A minibinder against an SRPBCC family protein

A tryptophan lies among the strands of this site, with a tyrosine, aliphatic side chains and several acidic residues for company. The target is an SRPBCC family protein from Actinomycetota, possibly a single domain of it, and the binder is a helical protein of 68 residues. All structures and binding outcomes here are computed predictions, not measurements.

Target sequence: MAQILETVEIHAPAEQVWALVGDPGRIGEWVPALAGSTLHDDYRACTTQEGAKIVERILDHSDEEHYYIYEIASSPLPLRLYRSWLSVQGHGDHSHVSWEAEFEAESPDLEPELTAKFSEIYREGLETLRHRVEVAAAA

Starting binder: NPDEELYEEFRAILLALYERWKANGYDEDLEREVRRFFFDALMILIGRDRELSRRFFRFRNEIMYENR

Predicted structure:
């Protein structure tokens, strides 16, 4: 099972950060690799910039604890399973956002390449999230 | 209550893994062990009792982020 862990520090209170990252249907607004996203009940549909369709299921979502957990229900990627979560931890006017995943590829040989790909997507998304939240807080 | 007992076992293990990670200067490989155990245990608790899973998530945040 391969692992992904990406984090970012954001100079804003957890509630401000959670207002964007904690709404699963808005993930396409801050993840550069995504062209769009929608949420209907506990299913999220994402379209990548390349036009690939990924359907995800939200397994648990807590506004009180500032996390949600999801899995890939359908994708063109060579995955047997992919589970992931986003969380926010606040310290006054600072927050940490963690985007973590565990996955199993159809072949173990694919896991290093897929890990690098997902890690880069997560890292770029978290940096964009930070920028958007910090710009909004400064306004 | 078997779910509460399971929760308490997971809580004790997570704390022990965190303390080992801390004692070894927050080593990156040990961090991966802490996070893997947390995720696996959380998924089990979600299947048992969502209140316990949310309490477990809160405990993780307390030890890893709020007291560091």
């Amino acid at each position: 099972m391969a692992q992904i862990l990406e984090t970012v520090e954001i100079h804003a209170p957890a509630e401000q950060v959670w207002a964007l990252v904690g709404d699963p249907g808005r993930i396409g607004e801050w993840v550069p690799a995504l062209a769009g996203s929608t949420l209907h009940d506990d299913y999220r549909a994402c379209t990548t910039q390349e036009g690939a369709k990924i359907v995800e299921r939200i397994l648990d979502h807590s506004d009180e604890e500032h996390y949600y957990i999801y899995e890939i229900a359908s994708s063109p990627l060579p995955l047997r399973l992919y589970r992931s979560w986003l969380s926010v931890q606040g310290h006054g006017d600072h927050s940490h956002v963690s985007w973590e995943a565990e996955f199993e590829a159809e072949s173990p040989d694919l896991e290093p390449e897929l890990t690098a790909k997902f890690s880069e997507i997560y890292r770029e998304g978290l940096e964009t999230l930070r920028h958007r939240v910090e710009v909004a807080a400064a306004a | 209550n078997p779910d509460e007992e399971l929760y308490e076992e997971f809580r004790a293990i997570l704390l022990a893994l965190y303390e080992r990670w801390k004692a070894n200067g927050y080593d990156e490989d040990l961090e991966r062990e802490v996070r893997r155990f947390f995720f696996d245990a959380l998924m089990i608790l979600i299947g048992r009792d969502r209140e316990l899973s949310r309490r477990f998530f809160r405990f993780r945040n307390e030890i890893m982020y709020e007291n560091r």

The binder's second and third helices face the strands around that tryptophan, Trp85. Each trial mutates the template, meaning the best binder so far, and is compared with it.

Q: Binder Met43, in helix 2, rests against target Ile69. If p.Met43Leu is introduced, what happens to binding?

A: Predicted binding stays about the same, and the template is unchanged. Leucine lies against target Arg83 instead, apparently an even trade.

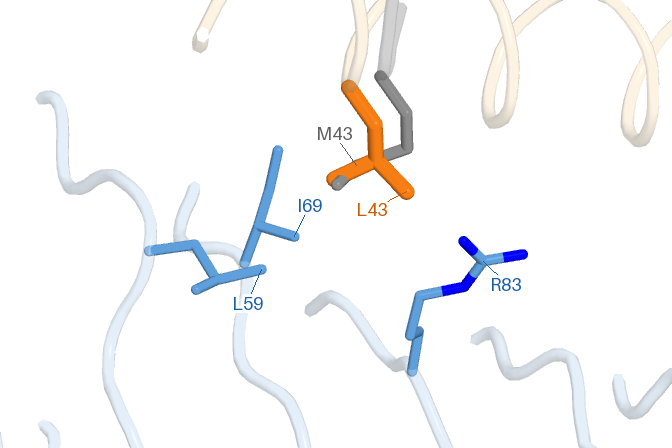
p.Met43Leu, with the old side chain in gray, the new one in orange, and target Leu59, Ile69 and Arg83 in blue. Each close-up shows one of several predicted models, with close polar atoms joined by dashes; the text follows the consensus of the predictions, so the two can differ.

Q: Binder Phe39, in helix 2, contacts target Arg83, Trp85 and Glu102. Would p.Phe39Arg make the design bind any differently?

A: Yes, it is predicted to bind more strongly, and it becomes the template. Arginine keeps contact with Trp85, forms salt bridges with target Glu100 and Glu102, and hydrogen-bonds to target Gln3. Its positive tip probably suits this acidic patch better than a neutral ring does. Nearby, binder Met43 gains contact with target Arg83 and Trp85, while binder Leu42 draws away from target Ile69.

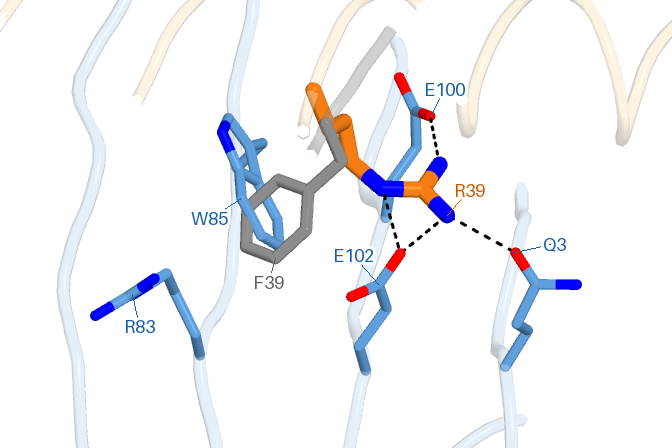
p.Phe39Arg with target Gln3, Arg83, Trp85, Glu100 and Glu102.

Q: Binder Met43 now touches target Ile69, Arg83 and Trp85. What would you expect p.Met43Leu to do to binding here, if anything?

A: Probably weaken it greatly, according to the prediction, so methionine stays. No reliable bound arrangement emerges. Since the same mutation is neutral beside Phe39, a flexible methionine may matter more once Arg39 reshapes the local packing.

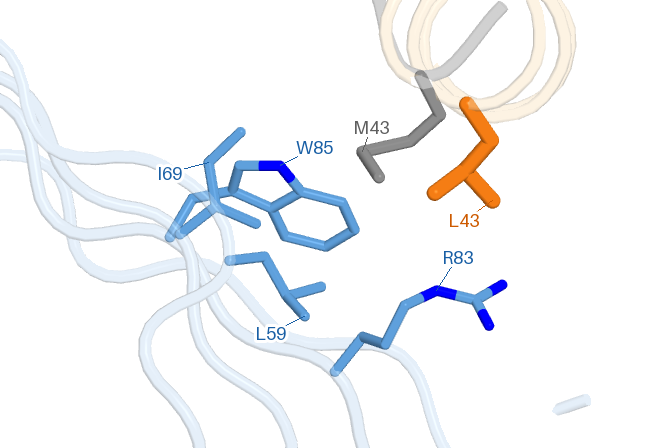
p.Met43Leu with target Leu59, Ile69, Arg83 and Trp85.

Q: Binder Phe57, in helix 3, lies against target Tyr67 and Ser87. What happens to binding with p.Phe57Arg?

A: Predicted binding decreases sharply, and the template stands. The variant cannot be placed with confidence. A likely reason is that this partly aromatic surface accommodates a ring more readily than a charge.

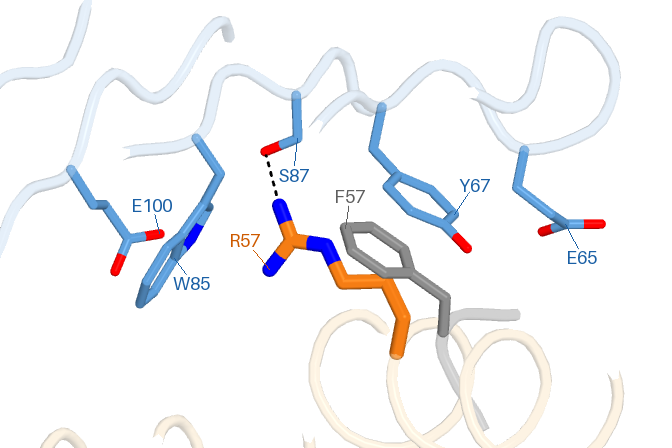
p.Phe57Arg with target Glu65, Tyr67, Trp85, Ser87 and Glu100.

Q: Binder Arg32 grazes target Gln3, binder Tyr65 contacts target Gln89 and His96 and hydrogen-bonds to Ser98, and binder Arg68 has no lasting partner. Would p.Arg32Ile + p.Tyr65His + p.Arg68Asn change binding?

A: Yes, it is predicted to be weaker, and none of the three is kept. The binder's placement is uncertain. The shorter histidine may miss Ser98, but no single mutation can be blamed.

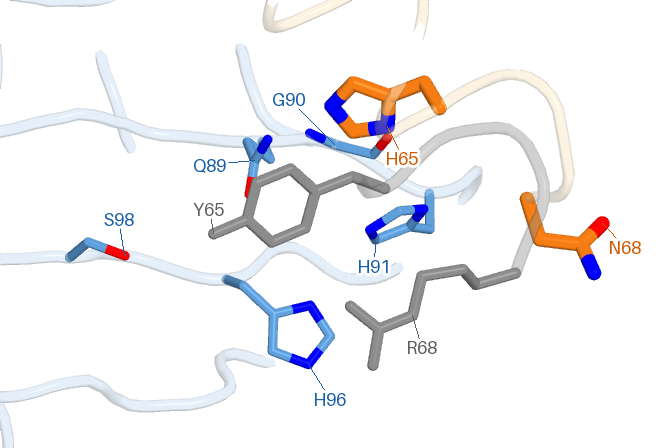
p.Tyr65His + p.Arg68Asn with target Gln89, His91, His96 and Ser98.

Q: Binder Asn61, in helix 3, only brushes target Glu65 and Gln89. What would you expect from p.Asn61Ala?

A: Weaker binding is the prediction, so asparagine remains. There is no dependable complex to inspect, and asparagine's faint contacts do not explain the loss.

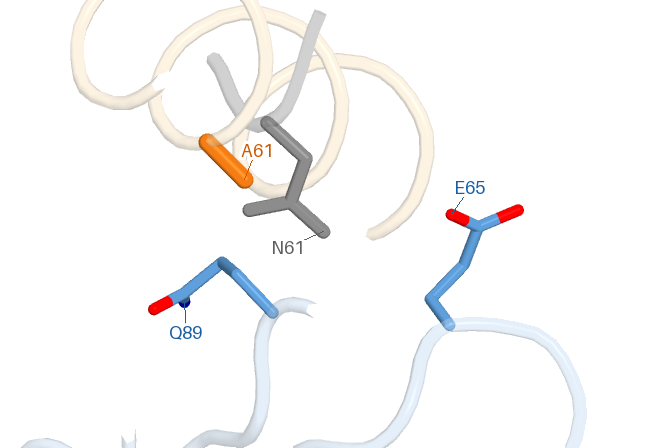
p.Asn61Ala with target Glu65 and Gln89.

Q: Binder Arg35 lies against target Leu5 and forms a salt bridge with Glu100. Binder Glu31 just reaches Leu5, and binder Arg60 skims target Ser87, Gln89 and Glu100. What happens with p.Glu31Asp + p.Arg35Leu + p.Arg60Lys?

A: Predicted binding falls steeply, and the set is dropped. No clear docking position is found. Losing the Arg35 salt bridge is a plausible cause, since the other two mutations preserve charge, but the trial does not isolate it.

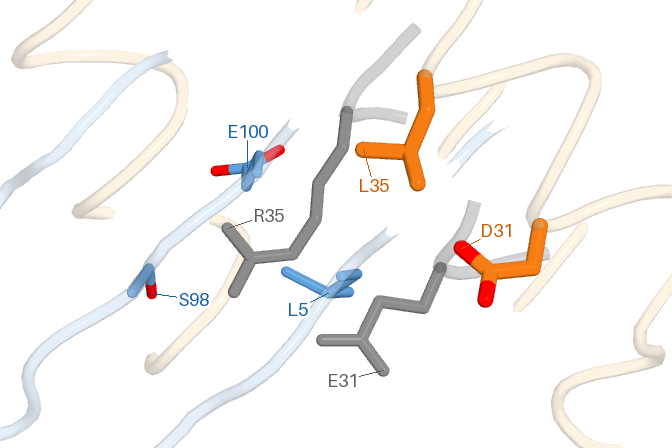
p.Glu31Asp + p.Arg35Leu with target Leu5, Ser98 and Glu100.

Q: Binder Asn61 still sits lightly against target Glu65 and Gln89. Would the design bind differently with p.Asn61Leu?

A: Yes, much more weakly in the prediction, and the template holds. The bound geometry is again unresolved. With both alanine and leucine faring worse, this position may need a polar side chain to match its polar neighbors.

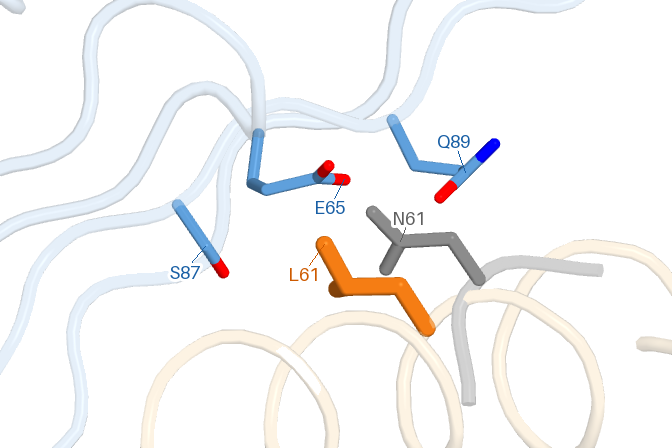
p.Asn61Leu with target Glu65, Ser87 and Gln89.

Q: Arg68, at the binder's C terminus, makes no consistent target contact. What should p.Arg68Leu do to binding, if anything?

A: It is expected to weaken it, so arginine is retained. Leucine only grazes target His96. Binder Arg39 gains packing against target Gln3 but loses its salt bridge to Glu100, and binder Met43 and Ile46 lose contact with target Ile69 and Asp60, respectively. The cost may therefore be indirect.

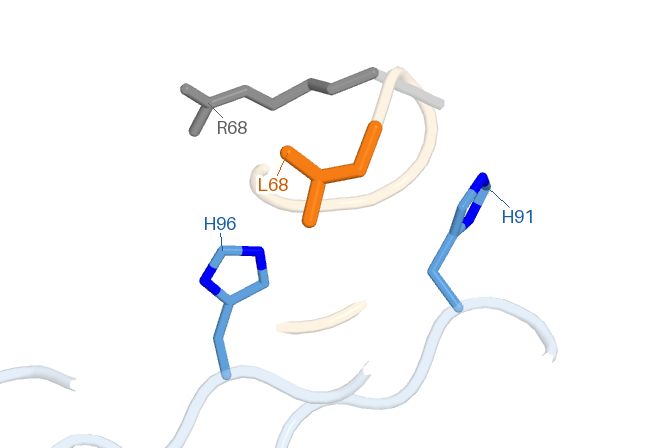
p.Arg68Leu with target His91 and His96.

Q: Binder Leu42 scarcely reaches target Ile69 and Trp85, and binder Arg60 only skims target Ser87, Gln89 and Glu100. If p.Leu42Tyr + p.Arg60Phe is introduced, what happens to binding?

A: Predicted binding increases greatly, and both mutations enter the template. Tyr42 settles against target Tyr67 and Ile69 and hydrogen-bonds to Asp60 and Tyr67, while Phe60 finds no regular partner. Binder Arg54 gains contact with target Ser62, and binder Phe57 with Trp85, although binder Met43 leaves Ile69 and Trp85. Tyrosine plausibly fills space that leucine leaves open and adds a polar anchor, but the credit belongs to the pair.

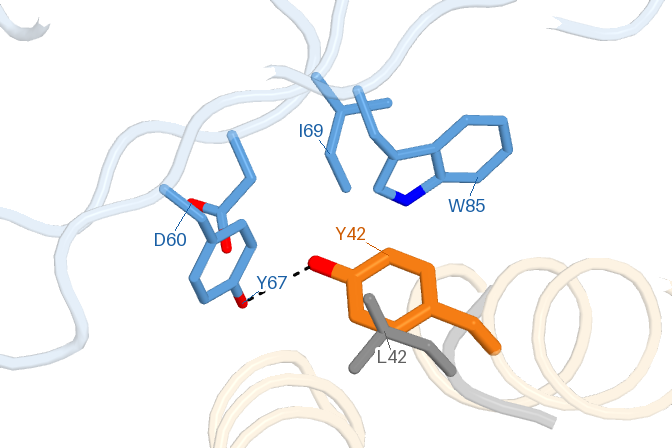
p.Leu42Tyr with target Asp60, Tyr67, Ile69 and Trp85.

Q: Binder Ser53, in helix 3, has only a glancing contact with target Tyr67. Would p.Ser53Ala make a difference?

A: Yes, modelled binding is weaker, and serine stays. Alanine makes no lasting target contact, and binder Arg50 loses its packing against target Asp60. The serine hydroxyl may help position nearby side chains.

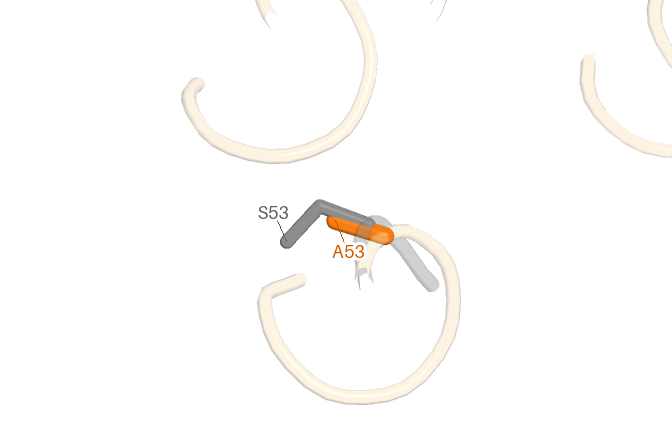
p.Ser53Ala, with no target residue close enough to draw.

Q: Binder Glu5, in helix 1, and Glu66, in a loop, have no stable target contacts, while binder Arg32 brushes target Gln3. What would you expect p.Glu5Ala + p.Arg32Ala + p.Glu66Gly to do to binding?

A: Probably strengthen it, going by the prediction, and all three are carried forward. Ala32 still just reaches Gln3, and binder Ile46 loses contact with target Asp60. These contacts do not account for the gain.

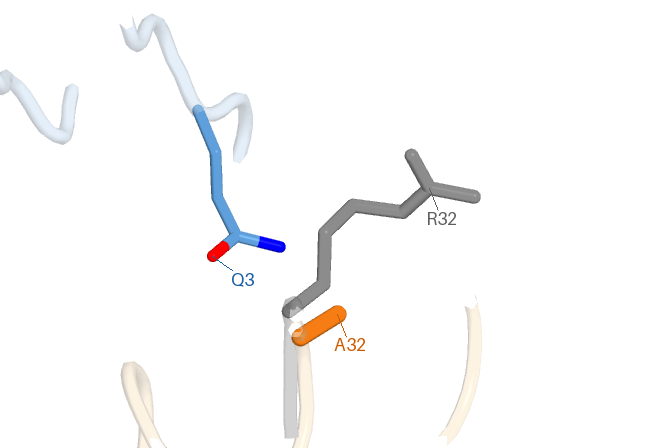
p.Arg32Ala with target Gln3.

Q: Binder Arg50, in helix 3, hydrogen-bonds to the backbone of target Leu59 and lies against Asp60, forming a salt bridge. What happens with p.Arg50Tyr?

A: Predicted binding drops sharply, so the template keeps arginine. Tyrosine preserves the backbone hydrogen bond and the packing, and binder Tyr42 and Ile46 even gain contacts with Asp60. The salt bridge is gone, however, which suggests that charge is what counts here.

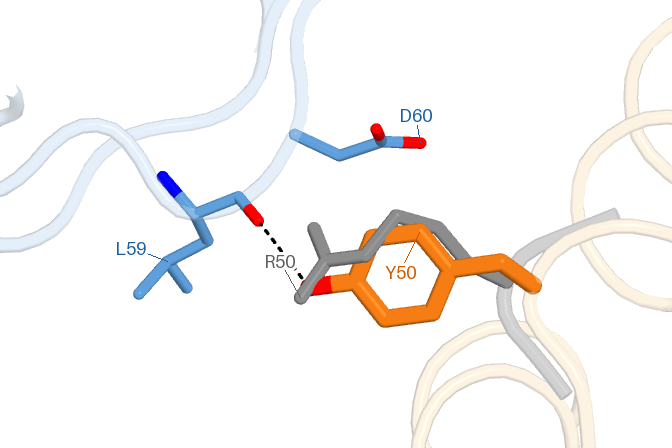
p.Arg50Tyr with target Leu59 and Asp60.

Q: Binder Tyr18, in helix 1, has no regular contact with the target. Would the design bind differently with p.Tyr18Phe?

A: No, essentially no differently in the prediction, and the mutation is not adopted. Phenylalanine also stays off the target, which may be why the hydroxyl matters little. A hydrogen bond from binder Tyr65 to target Ser98 reappears without evident benefit.

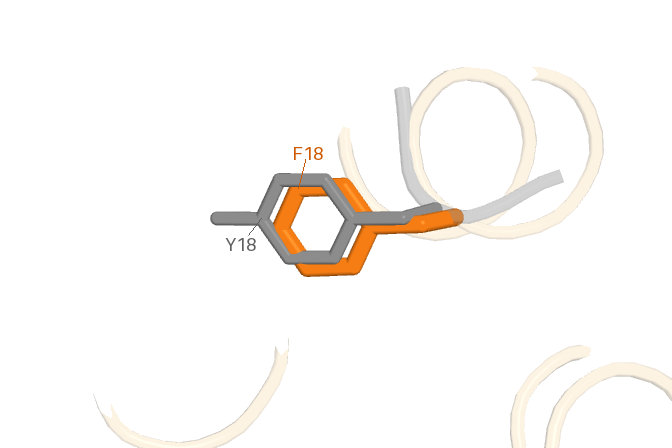
p.Tyr18Phe, with no target residue near enough to show.

Q: Binder Arg39 contacts target Gln3 and Trp85 and pairs with Glu100 and Glu102, while binder Met43 leans on target Arg83. What would you expect from p.Arg39Ala + p.Met43Trp?

A: Far weaker binding is predicted, and neither mutation is kept. The variant has no trustworthy placement. Alanine cannot replace the salt bridges, and tryptophan may crowd its neighbors, so either or both could be responsible.

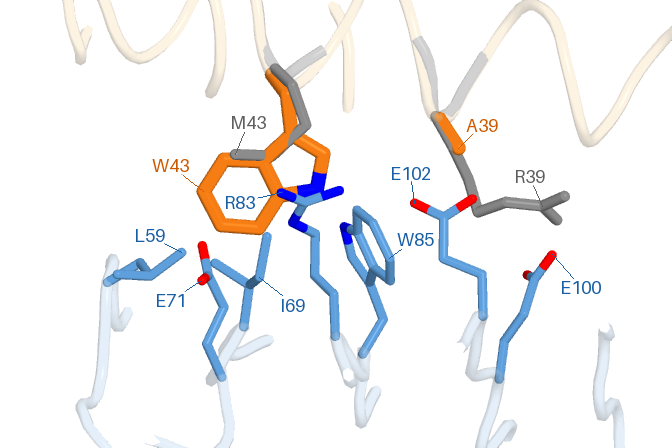
p.Arg39Ala + p.Met43Trp, laid onto the earlier design's pose, with target residues including Arg83, Trp85, Glu100 and Glu102.

Q: Binder Asp49, in the loop before helix 3, has no persistent target partner. If p.Asp49Ser is introduced, what happens to binding?

A: Predicted binding increases, and the variant becomes the template. Serine has no persistent partner either, though binder Tyr65 regains its hydrogen bond to target Ser98. That bond also accompanies the neutral p.Tyr18Phe, so it is a poor explanation. An effect on the loop's shape or charge is possible.

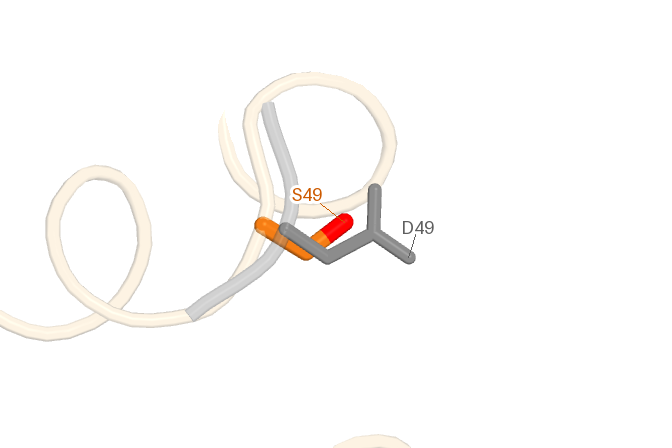
p.Asp49Ser, with no target residue within drawing range.

Q: Binder Ile46, in helix 2, sits against target Leu59. Would p.Ile46Val alter binding?

A: Yes, computed binding is weaker, and isoleucine remains. Valine merely grazes target Asp60, and binder Tyr42 loses contact with target Trp85. One carbon smaller, valine seems too short to pack against Leu59.

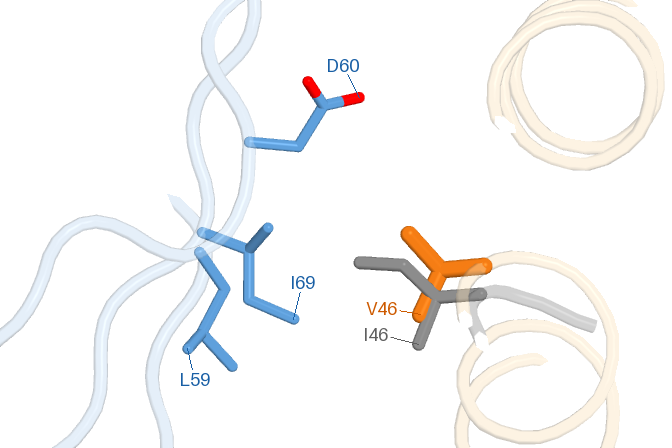
p.Ile46Val with target Leu59, Asp60 and Ile69.

Q: With serine now beside it, binder Arg50 still bonds to the backbone of target Leu59 and pairs with Asp60. What would you expect p.Arg50Tyr to do to binding in this template?

A: It is predicted to weaken it greatly, and arginine stays. This time no convincing complex emerges. The repeated loss supports the inference that Asp60 favors a positive partner here.

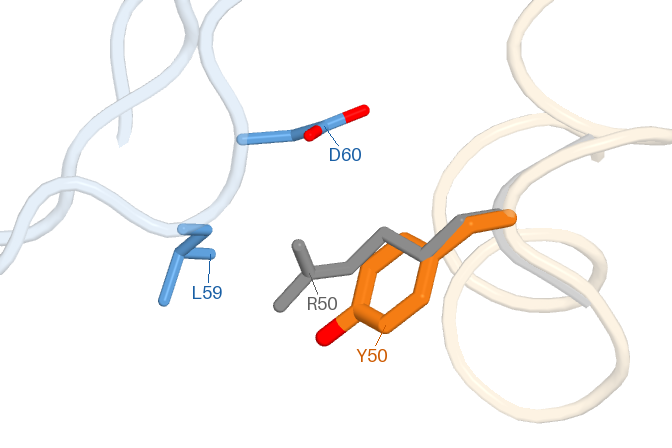
p.Arg50Tyr, laid onto the earlier design's pose, with target Leu59 and Asp60.

The best design overall carries p.Glu5Ala + p.Arg32Ala + p.Phe39Arg + p.Leu42Tyr + p.Asp49Ser + p.Arg60Phe + p.Glu66Gly. It is predicted to bind far better than the starting binder, and its interface is modelled with confidence.

Final binder: NPDEALYEEFRAILLALYERWKANGYDEDLEAEVRRFFRDAYMILIGRSRELSRRFFRFFNEIMYGNR

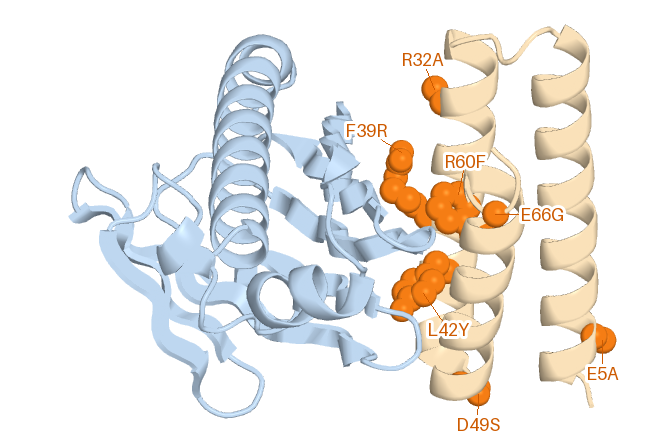
The whole final complex, with the target in pale blue, the binder in pale orange, and side chains that differ from the start as orange spheres.

The predictions favor an aromatic center flanked by positive charge. In the center, binder Phe38, Tyr42 and Phe57 together cover target Trp85, Tyr67 and Ile69, with Tyr42 also hydrogen-bonding to Tyr67. Around them, binder arginines meet target acids: Arg35 pairs with Glu100, Arg39 with Glu100 and Glu102, Arg50 and Arg54 with Asp60, and Arg58 with Glu65. Of these arginines, Arg39 and Arg50 have the direct support of single mutations.

Elsewhere on the binder, the predictions favor a flexible methionine at 43, the reach of isoleucine at 46, and small polar side chains at 53 and 61, while Tyr65 supplies hydrogen bonds to target His91 and Ser98. They argue against removing the positive charge at 39 or 50, putting arginine in place of the ring at 57, or assuming that a residue with little target contact, such as binder Asn61 or Arg68, is free to change.